User: What surface does this nanobody cover on its target, an SMI1/KNR4 family protein from Vibrio?

Target: MNKLLKLIAENQADTLPATEERITQAESDLGITFTDEYHSYLKNVGVLSFGFVETYGLGVPDTSFLNIVNALSEFRAINNFPLSMVPIADIGDGHYYMYDNRTQNIVVVSLPGIGIKIICSDLEAFLIDLTFN

Starting nanobody: EVQLQESGGGLVQAGGSLRLSCAASGRSIIDYVMGWFRQAPGKEREFVAEIGGARSRTYYADSVKGRFTISRDNAKNTVYLQMNSLKPEDTAVYYCAARRRLSDTYSYWGQGTQVTVSS

Co-folded model of the target and the binder:
């Protein structure tokens, strides 16, 4: 996450890094083993807010709509929602960027029909492009 | 660093309408949650409405739901409060306020504009 963290500092973007304790609790609550890449995002960034971008994650209060445990309770109410998916950002009109902890892919998910389109597999590069390019 | 200037207050009859404006300078309102608060004489300041986030999420106090509408114009760096079906109990000084999107504390405040609703 070093390039992303440099750009966050240079642009004065807002973040709330999560503690290891909260990350471990979220894995248990969600029944997901986070990839090293996603864990690194949660620990070093947590959530990211800059301009028209606000990301899901941890580090925010448990009641926040950006909290992934809170958000996934709603997404998982949709029939056949993949349990390995975590949201990255709300695109609008029922479309979301999501991270798949099973495959390490970043995808667009179209709800409620659960259409999935693979975008890339490098979370840091994706977040840089989404937020700063 | 963001500075806020309210306008649009005045005297209006019960059942009438009024639109408040809050012009922001110094920084883009997209980076803030923008809110309206009000304070009646001898009462504590209370939350009215807020708008913010990348998706323009809105929240309202129960006492104003369905009557008041908060909106923003990012190009003009301005926030609005449309107040319809006004009641005498809506009489207060109305303040525009801002907080960073990840903060739960409003740190930036305007000077206020008086709204008076006559019966």
């Amino acid at each position: 996450m070093n390039k992303l963290l440099k750009l966050i500092a240079e642009n004065q973007a807002d973040t709330l890094p999560a503690t290891e304790e909260r990350i471990t609790q979220a894995e248990s609550d969600l029944g997901i083993t986070f990839t090293d890449e996603y864990h690194s995002y949660l620990k070093n960034v947590g959530v990211l807010s800059f301009g028209f971008v606000e990301t899901y994650g941890l580090g925010v209060p448990d009641t926040s709509f950006l909290n992934i445990v809170n958000a996934l309770s709603e997404f998982r109410a949709i029939n056949n929602f993949p349990l390995s998916m975590v949201p990255i950002a709300d695109i609008g009109d029922g479309h979301y960027y999501m991270y798949d902890n099973r495959t390490q892919n970043i995808v667009v998910v179209s709800l409620p029909g659960i259409g999935i389109k693979i975008i890339c597999s490098d979370l840091e590069a994706f977040l840089i492009d989404l937020t700063f390019n | 660093e963001v500075q806020l200037q309210e306008s649009g207050g005045g005297l209006v009859q019960a059942g009438g309408s009024l639109r408040l404006s809050c012009a922001a300078s110094g920084r883009s309102i997209i980076d803030y949650v923008m809110g309206w608060f009000r304070q009646a004489p001898g009462k504590e300041r209370e939350f009215v409405a807020e708008i913010g986030g990348a998706r323009s999420r809105t929240y309202y106090a129960d006492s104003v739901k369905g009557r008041f509408t908060i909106s923003r114009d990012n190009a003009k760096n301005t926030v609005y409060l449309q107040m319809n079906s006004l009641k005498p109990e809506d009489t207060a000084v109305y303040y525009c306020a801002a907080r960073r999107r990840l903060s739960d504390t409003y740190s930036y405040w305007g000077q206020g504009t008086q709204v008076t609703v006559s019966s």

Advisor: It covers a patch of strands and neighbouring loops that mixes hydrophobic side chains, acidic groups and exposed backbone. All structures and binding outcomes here are computed, not measured. Numbering runs sequentially along each chain, without an antibody scheme.

In the binder's CDR3, L102 rests on target D14, T15, L16, V47 and S49, while R100 forms a salt bridge with target D14. CDR1 meets the target loop at G51 and F52, and CDR2 reaches target E54, F65 and D90. This design is the first reference, meaning the best so far.

User: What does R101K do in CDR3?

Advisor: It is predicted to impair binding. Binder R101 hydrogen-bonds to target S49 and the backbone of G51 and V53, whereas the lysine candidate cannot be placed reliably. In this setting, a single amine may be a poor substitute for arginine's branched set of donors.

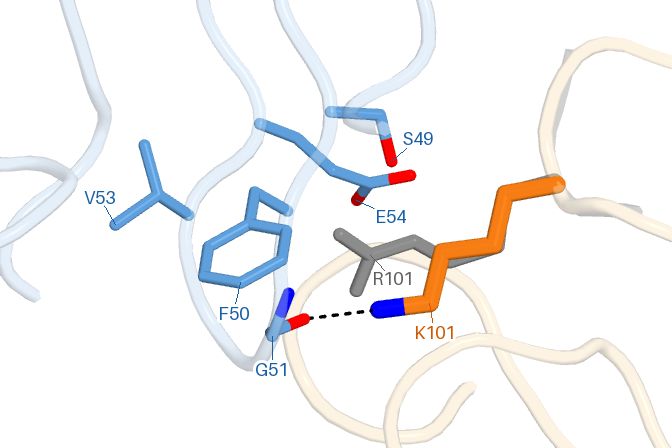
R101K beside target S49, G51 and V53, with the old side chain gray, the new one orange and target residues blue. These views use one predicted model apiece and draw its polar contacts as dashes; the text goes by what most predictions agree on, which may be fewer bonds.

User: And A54H in CDR2?

Advisor: This candidate is predicted to bind more weakly. Binder A54 lies against target F52 and E54, and its backbone hydrogen-bonds to E54. Histidine leaves the pose uncertain, so a poor fit for its polar ring is only an inference.

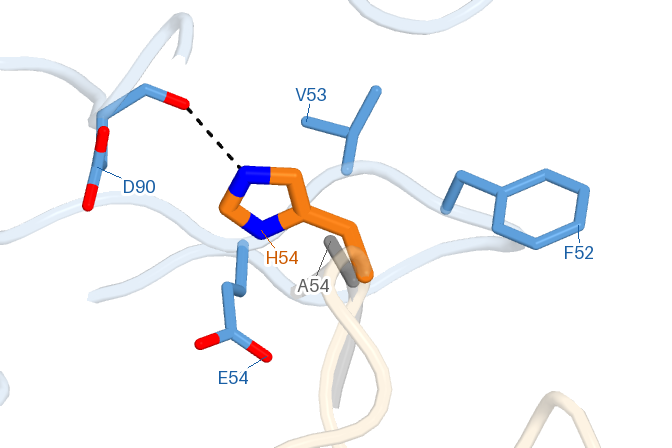
A54H with target F52, V53, E54 and D90.

User: What about R27S in CDR1?

Advisor: Predicted binding is essentially unchanged, and the reference stays. Binder R27 only grazes target Q12, and serine makes no lasting contact. The salt bridge from binder R55 to target D90 also disappears, at no evident cost.

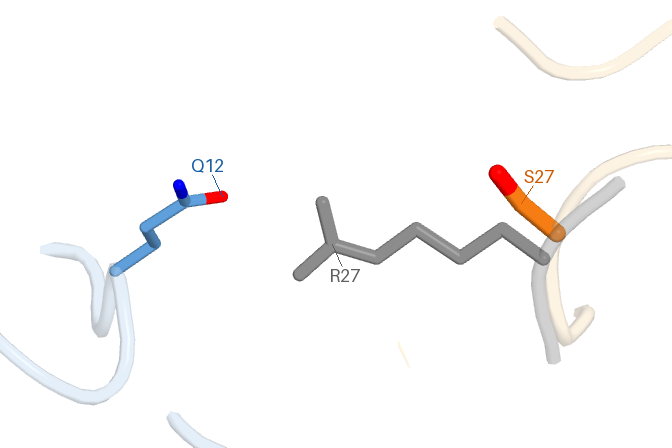
R27S near target Q12.

User: How does I30F/R55K/R57I/L102K fare?

Advisor: Binding is predicted to weaken. In the reference, binder I30 touches target G51 and F52, both arginines pair with target D90, and L102 covers the strands. The candidate has no dependable pose. A charge beside target L16 and V47 could be costly, but no mutation can be singled out.

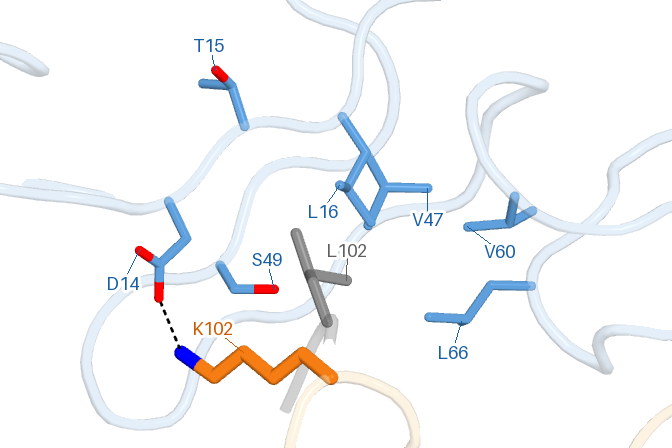
L102K among target D14, L16, V47 and S49.

User: What happens with G53R in CDR2?

Advisor: It is predicted to impair binding. Binder G53 just brushes target E54, and no trustworthy arrangement emerges with arginine. Despite the nearby acid, there may be too little room, or the loop may need glycine's flexibility.

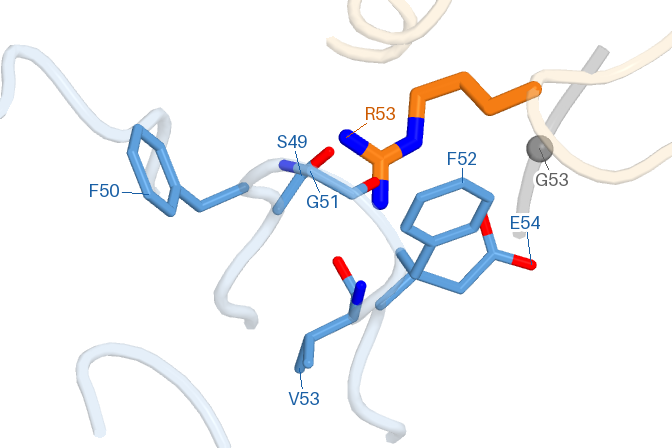
G53R laid onto the earlier design's pose, near target S49, F52 and E54.

User: And D31T in CDR1?

Advisor: This candidate is expected to bind more weakly. Binder D31 hydrogen-bonds to the backbone of target G51. Threonine's placement is unresolved, but its short, branched side chain may be unable to reproduce that bond.

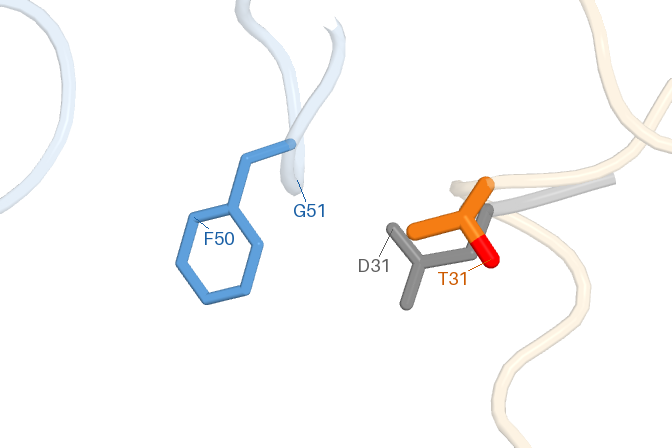
D31T beside target F50 and G51.

User: What does A54P do?

Advisor: It is predicted to improve binding greatly, and becomes the reference. Proline keeps alanine's contacts with target F52 and E54 but loses the backbone hydrogen bond. Elsewhere, binder R100 gains a hydrogen bond to the backbone of target Q12. The local contacts hardly explain so large a gain; proline may hold CDR2 in a favorable shape.

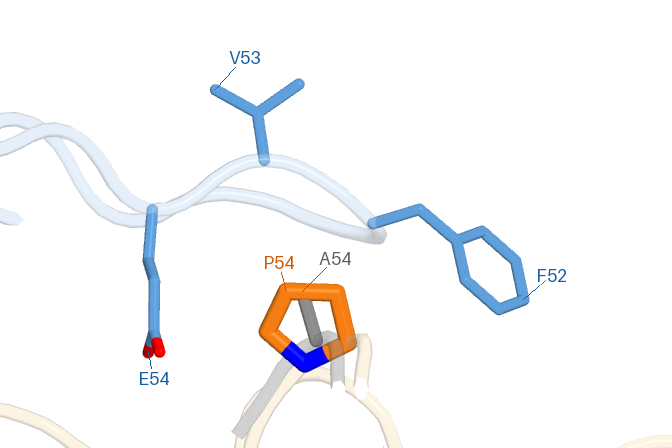
A54P with target F52, V53 and E54.

User: With P54 in place, what about I30F/R100N/R101Y/L102H?

Advisor: This candidate is predicted to bind far more weakly, and its pose is unclear. It replaces binder R100, which pairs with target D14, along with R101's hydrogen-bonding group and the aliphatic contacts of I30 and L102. Changing so much CDR3 chemistry plausibly hurts, though the individual effects are unknown.

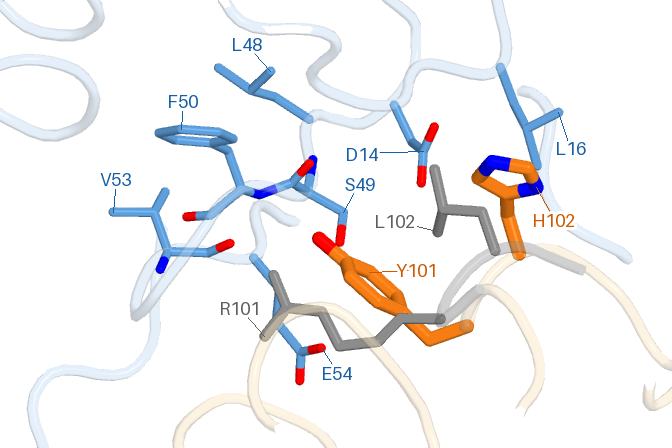
L102H and R101Y laid onto the earlier design's pose, near target D14, L16, S49 and V53.

User: What does R55G do in CDR2?

Advisor: It is predicted to impair binding severely. Binder R55 leans on target D90 and forms a salt bridge with it, while glycine yields no reliable pose. That bridge vanishes harmlessly in the R27S candidate, so added loop flexibility or loss of the whole side chain may matter more.

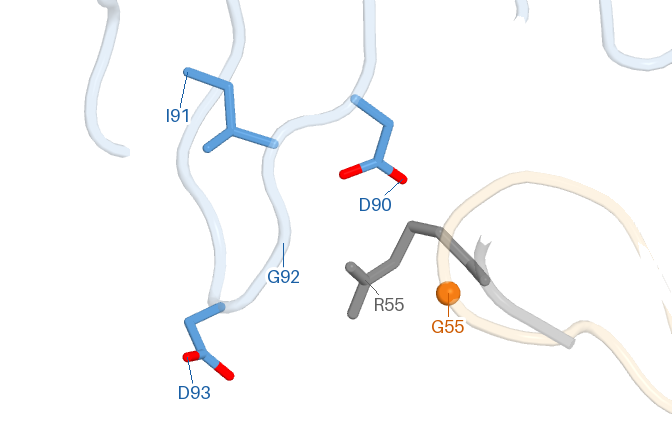
R55G near target D90, I91, G92 and D93.

User: And R57I alone?

Advisor: Predicted binding is much weaker. In this reference, binder R57 in CDR2 lies against target F65. The isoleucine candidate cannot be positioned with confidence, suggesting that hydrophobicity does not replace arginine's reach or charge.

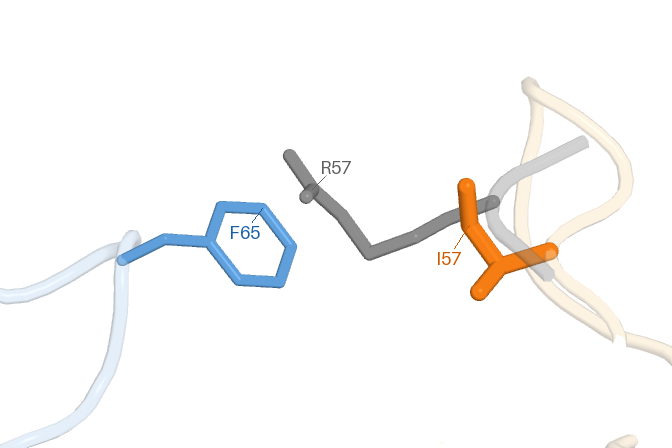
R57I beside target F65.

User: How does R27K/G53A/R101S/L102S compare?

Advisor: It is predicted to bind far more weakly. Binder R27 now hydrogen-bonds to target Q12, G53 skims target E54, and R101 and L102 retain their starting contacts. The candidate's contacts are uncertain. Small serines could leave the target strands uncovered, but the other mutations may contribute.

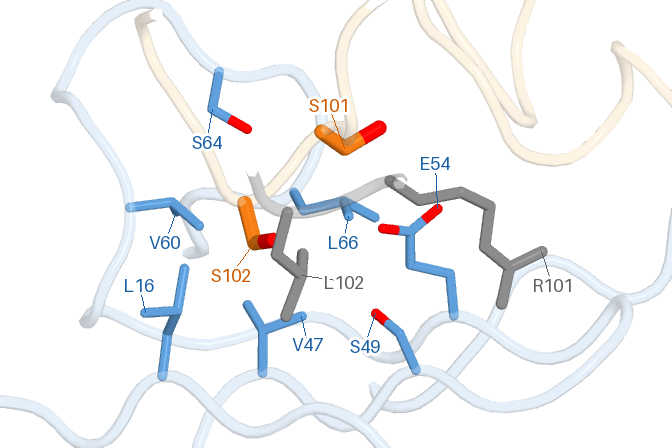
L102S and R101S with target L16, V47, S49 and E54.

User: What about D31H/R55K/R101K/L102F?

Advisor: This candidate is predicted to bind more tightly, and all four mutations enter the reference. Binder F102 keeps leucine's contacts and extends to target L48, V60 and L66, as suits a broad ring on a hydrophobic patch. Binder H31 preserves the bond to the target's G51 backbone and adds packing against F50.

Binder K101 also bonds to that backbone and rests against target D14 and S49, giving up arginine's other hydrogen bonds. Binder K55 scarcely reaches target D90. Elsewhere, binder R27 gains a bond to the target's N11 backbone, and R100 settles against target D14. No single mutation earns the credit, and R101K, unfavorable alone in the starting design, is at least tolerated in this company.

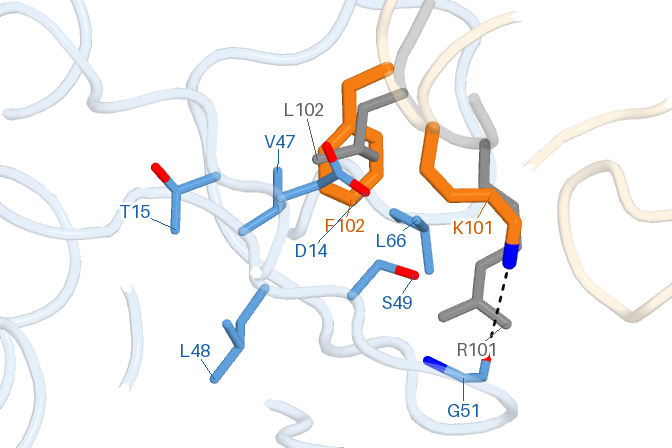
L102F and R101K among target D14, V47, L48, S49, G51 and L66.

User: What does F102M do from there?

Advisor: It is predicted to impair binding sharply. Methionine still touches target D14, L16 and S49 but loses T15, V47, L48, V60 and L66. Binder R57 leaves target F65 and binder K101 loses its packing, although H31 gains some against target G51. A flexible chain apparently fills this patch less well than the ring, which may also steady the surrounding interface.

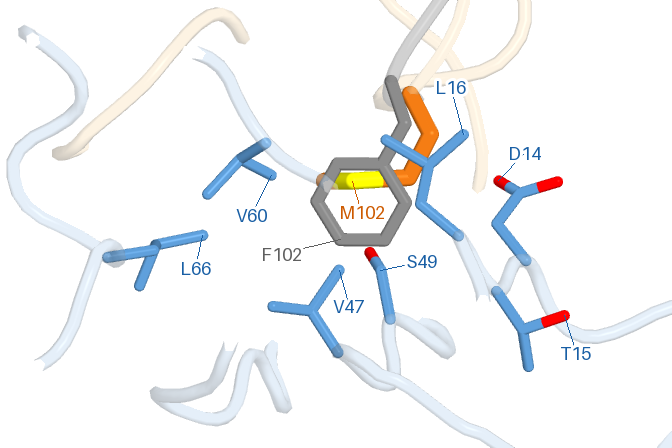
F102M with target D14, L16, V47, S49, V60 and L66.

User: And P54L?

Advisor: It is predicted to improve binding and is carried forward. Binder P54 by now makes only glancing contact with target E54, whereas leucine nestles against both E54 and F65. Its longer nonpolar side chain probably fills space by the aromatic ring, outweighing binder K101's lost contact with target D14.

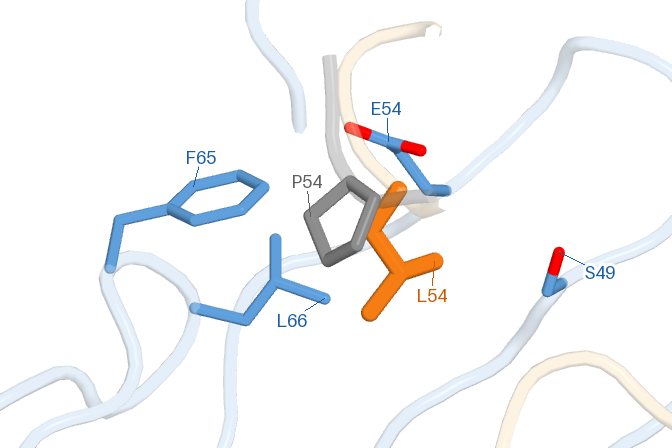
P54L near target S49, E54, F65 and L66.

User: How does H31Y fare?

Advisor: The candidate is predicted to bind more weakly. Tyrosine lies against target F50 and G51 but lacks histidine's hydrogen bond to the G51 backbone. That bond seems worth more than extra packing, even with binder K101 touching target D14 again.

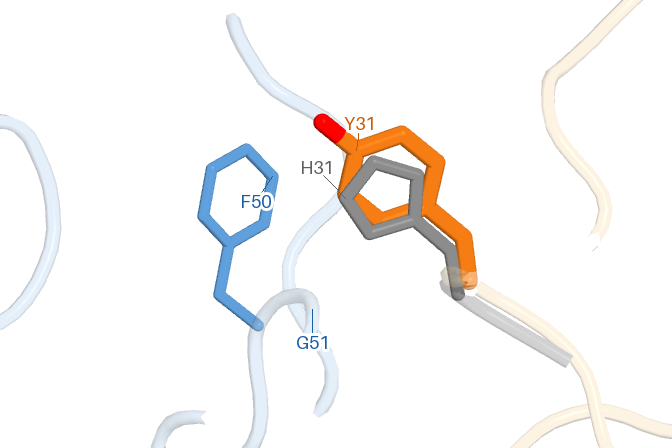
H31Y beside target F50 and G51.

User: What about I30Y/K55Y/R57M/F102L?

Advisor: Together they are predicted to impair binding greatly. In the reference, binder K55 and R57 both contact target F65, and K55's backbone bonds to target E54. Binder I30 covers target G51 and F52, while F102 spans the strands. No convincing pose emerges. Losing the ring at 102 or the CDR2 charges could matter, but the effects cannot be separated.

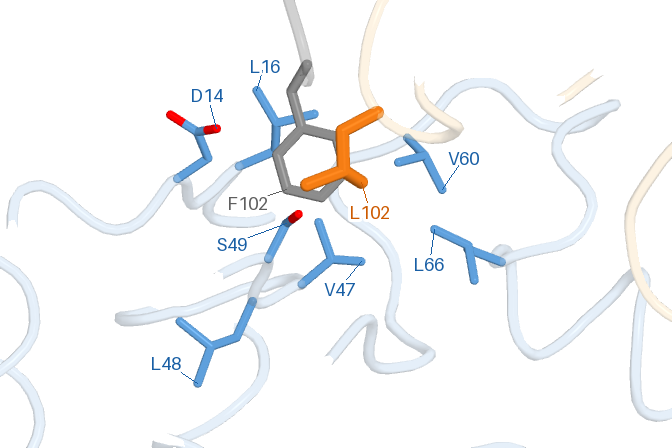
F102L among target L16, V47, L48, S49 and L66.

User: What happens with R57F?

Advisor: It is predicted to bind much more weakly. Binder R57 rests on target F65, and although phenylalanine could in principle stack there, its placement is uncertain. Together with R57I, this suggests a need for arginine's length or positive charge, which suits an aromatic face near acidic residues.

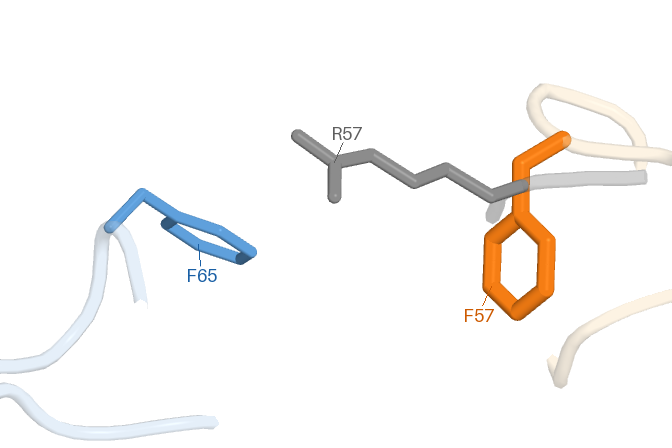
R57F laid onto the earlier design's pose, beside target F65.

User: And I30V?

Advisor: Predicted binding stays about the same, so the reference keeps I30. Valine touches target G51 and F52 just as isoleucine does, suggesting that the extra carbon adds little.

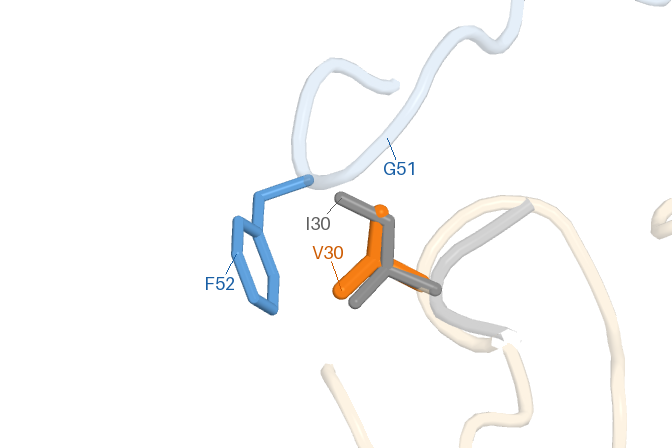
I30V with target G51 and F52.

User: Which design is best overall?

Advisor: It is D31H/A54L/R55K/R101K/L102F, which is predicted to bind far more tightly than the start and has a confidently modelled interface.

Final nanobody: EVQLQESGGGLVQAGGSLRLSCAASGRSIIHYVMGWFRQAPGKEREFVAEIGGLKSRTYYADSVKGRFTISRDNAKNTVYLQMNSLKPEDTAVYYCAARRKFSDTYSYWGQGTQVTVSS

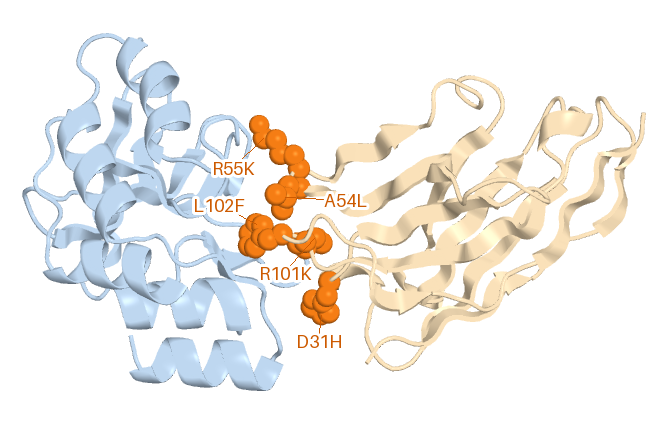
The whole final complex, with the target pale blue, the binder pale orange and side chains that differ from the start as orange spheres.

User: What does this target want from a binder?

Advisor: The predictions favor a broad hydrophobic ring at binder position 102, covering the target strands around L16, V47 and L48 and reaching L66. Beside it, binder R100 pairs with target D14, and a basic donor at 101 bonds to the target's G51 backbone, with lysine supported only in combination.

In CDR1, they favor a residue at 31 that also bonds to that backbone, as histidine does while touching target F50, and either isoleucine or valine at 30. Binder R27 reaches the backbone of target N11 and Q12, though it appears dispensable in the starting design. In CDR2, they favor leucine at 54 and arginine at 57 against target F65, with a long basic side chain at 55.

The binder changes they disfavor individually are methionine at 102, threonine or tyrosine at 31, arginine at 53, histidine at 54, glycine at 55, and isoleucine or phenylalanine at 57.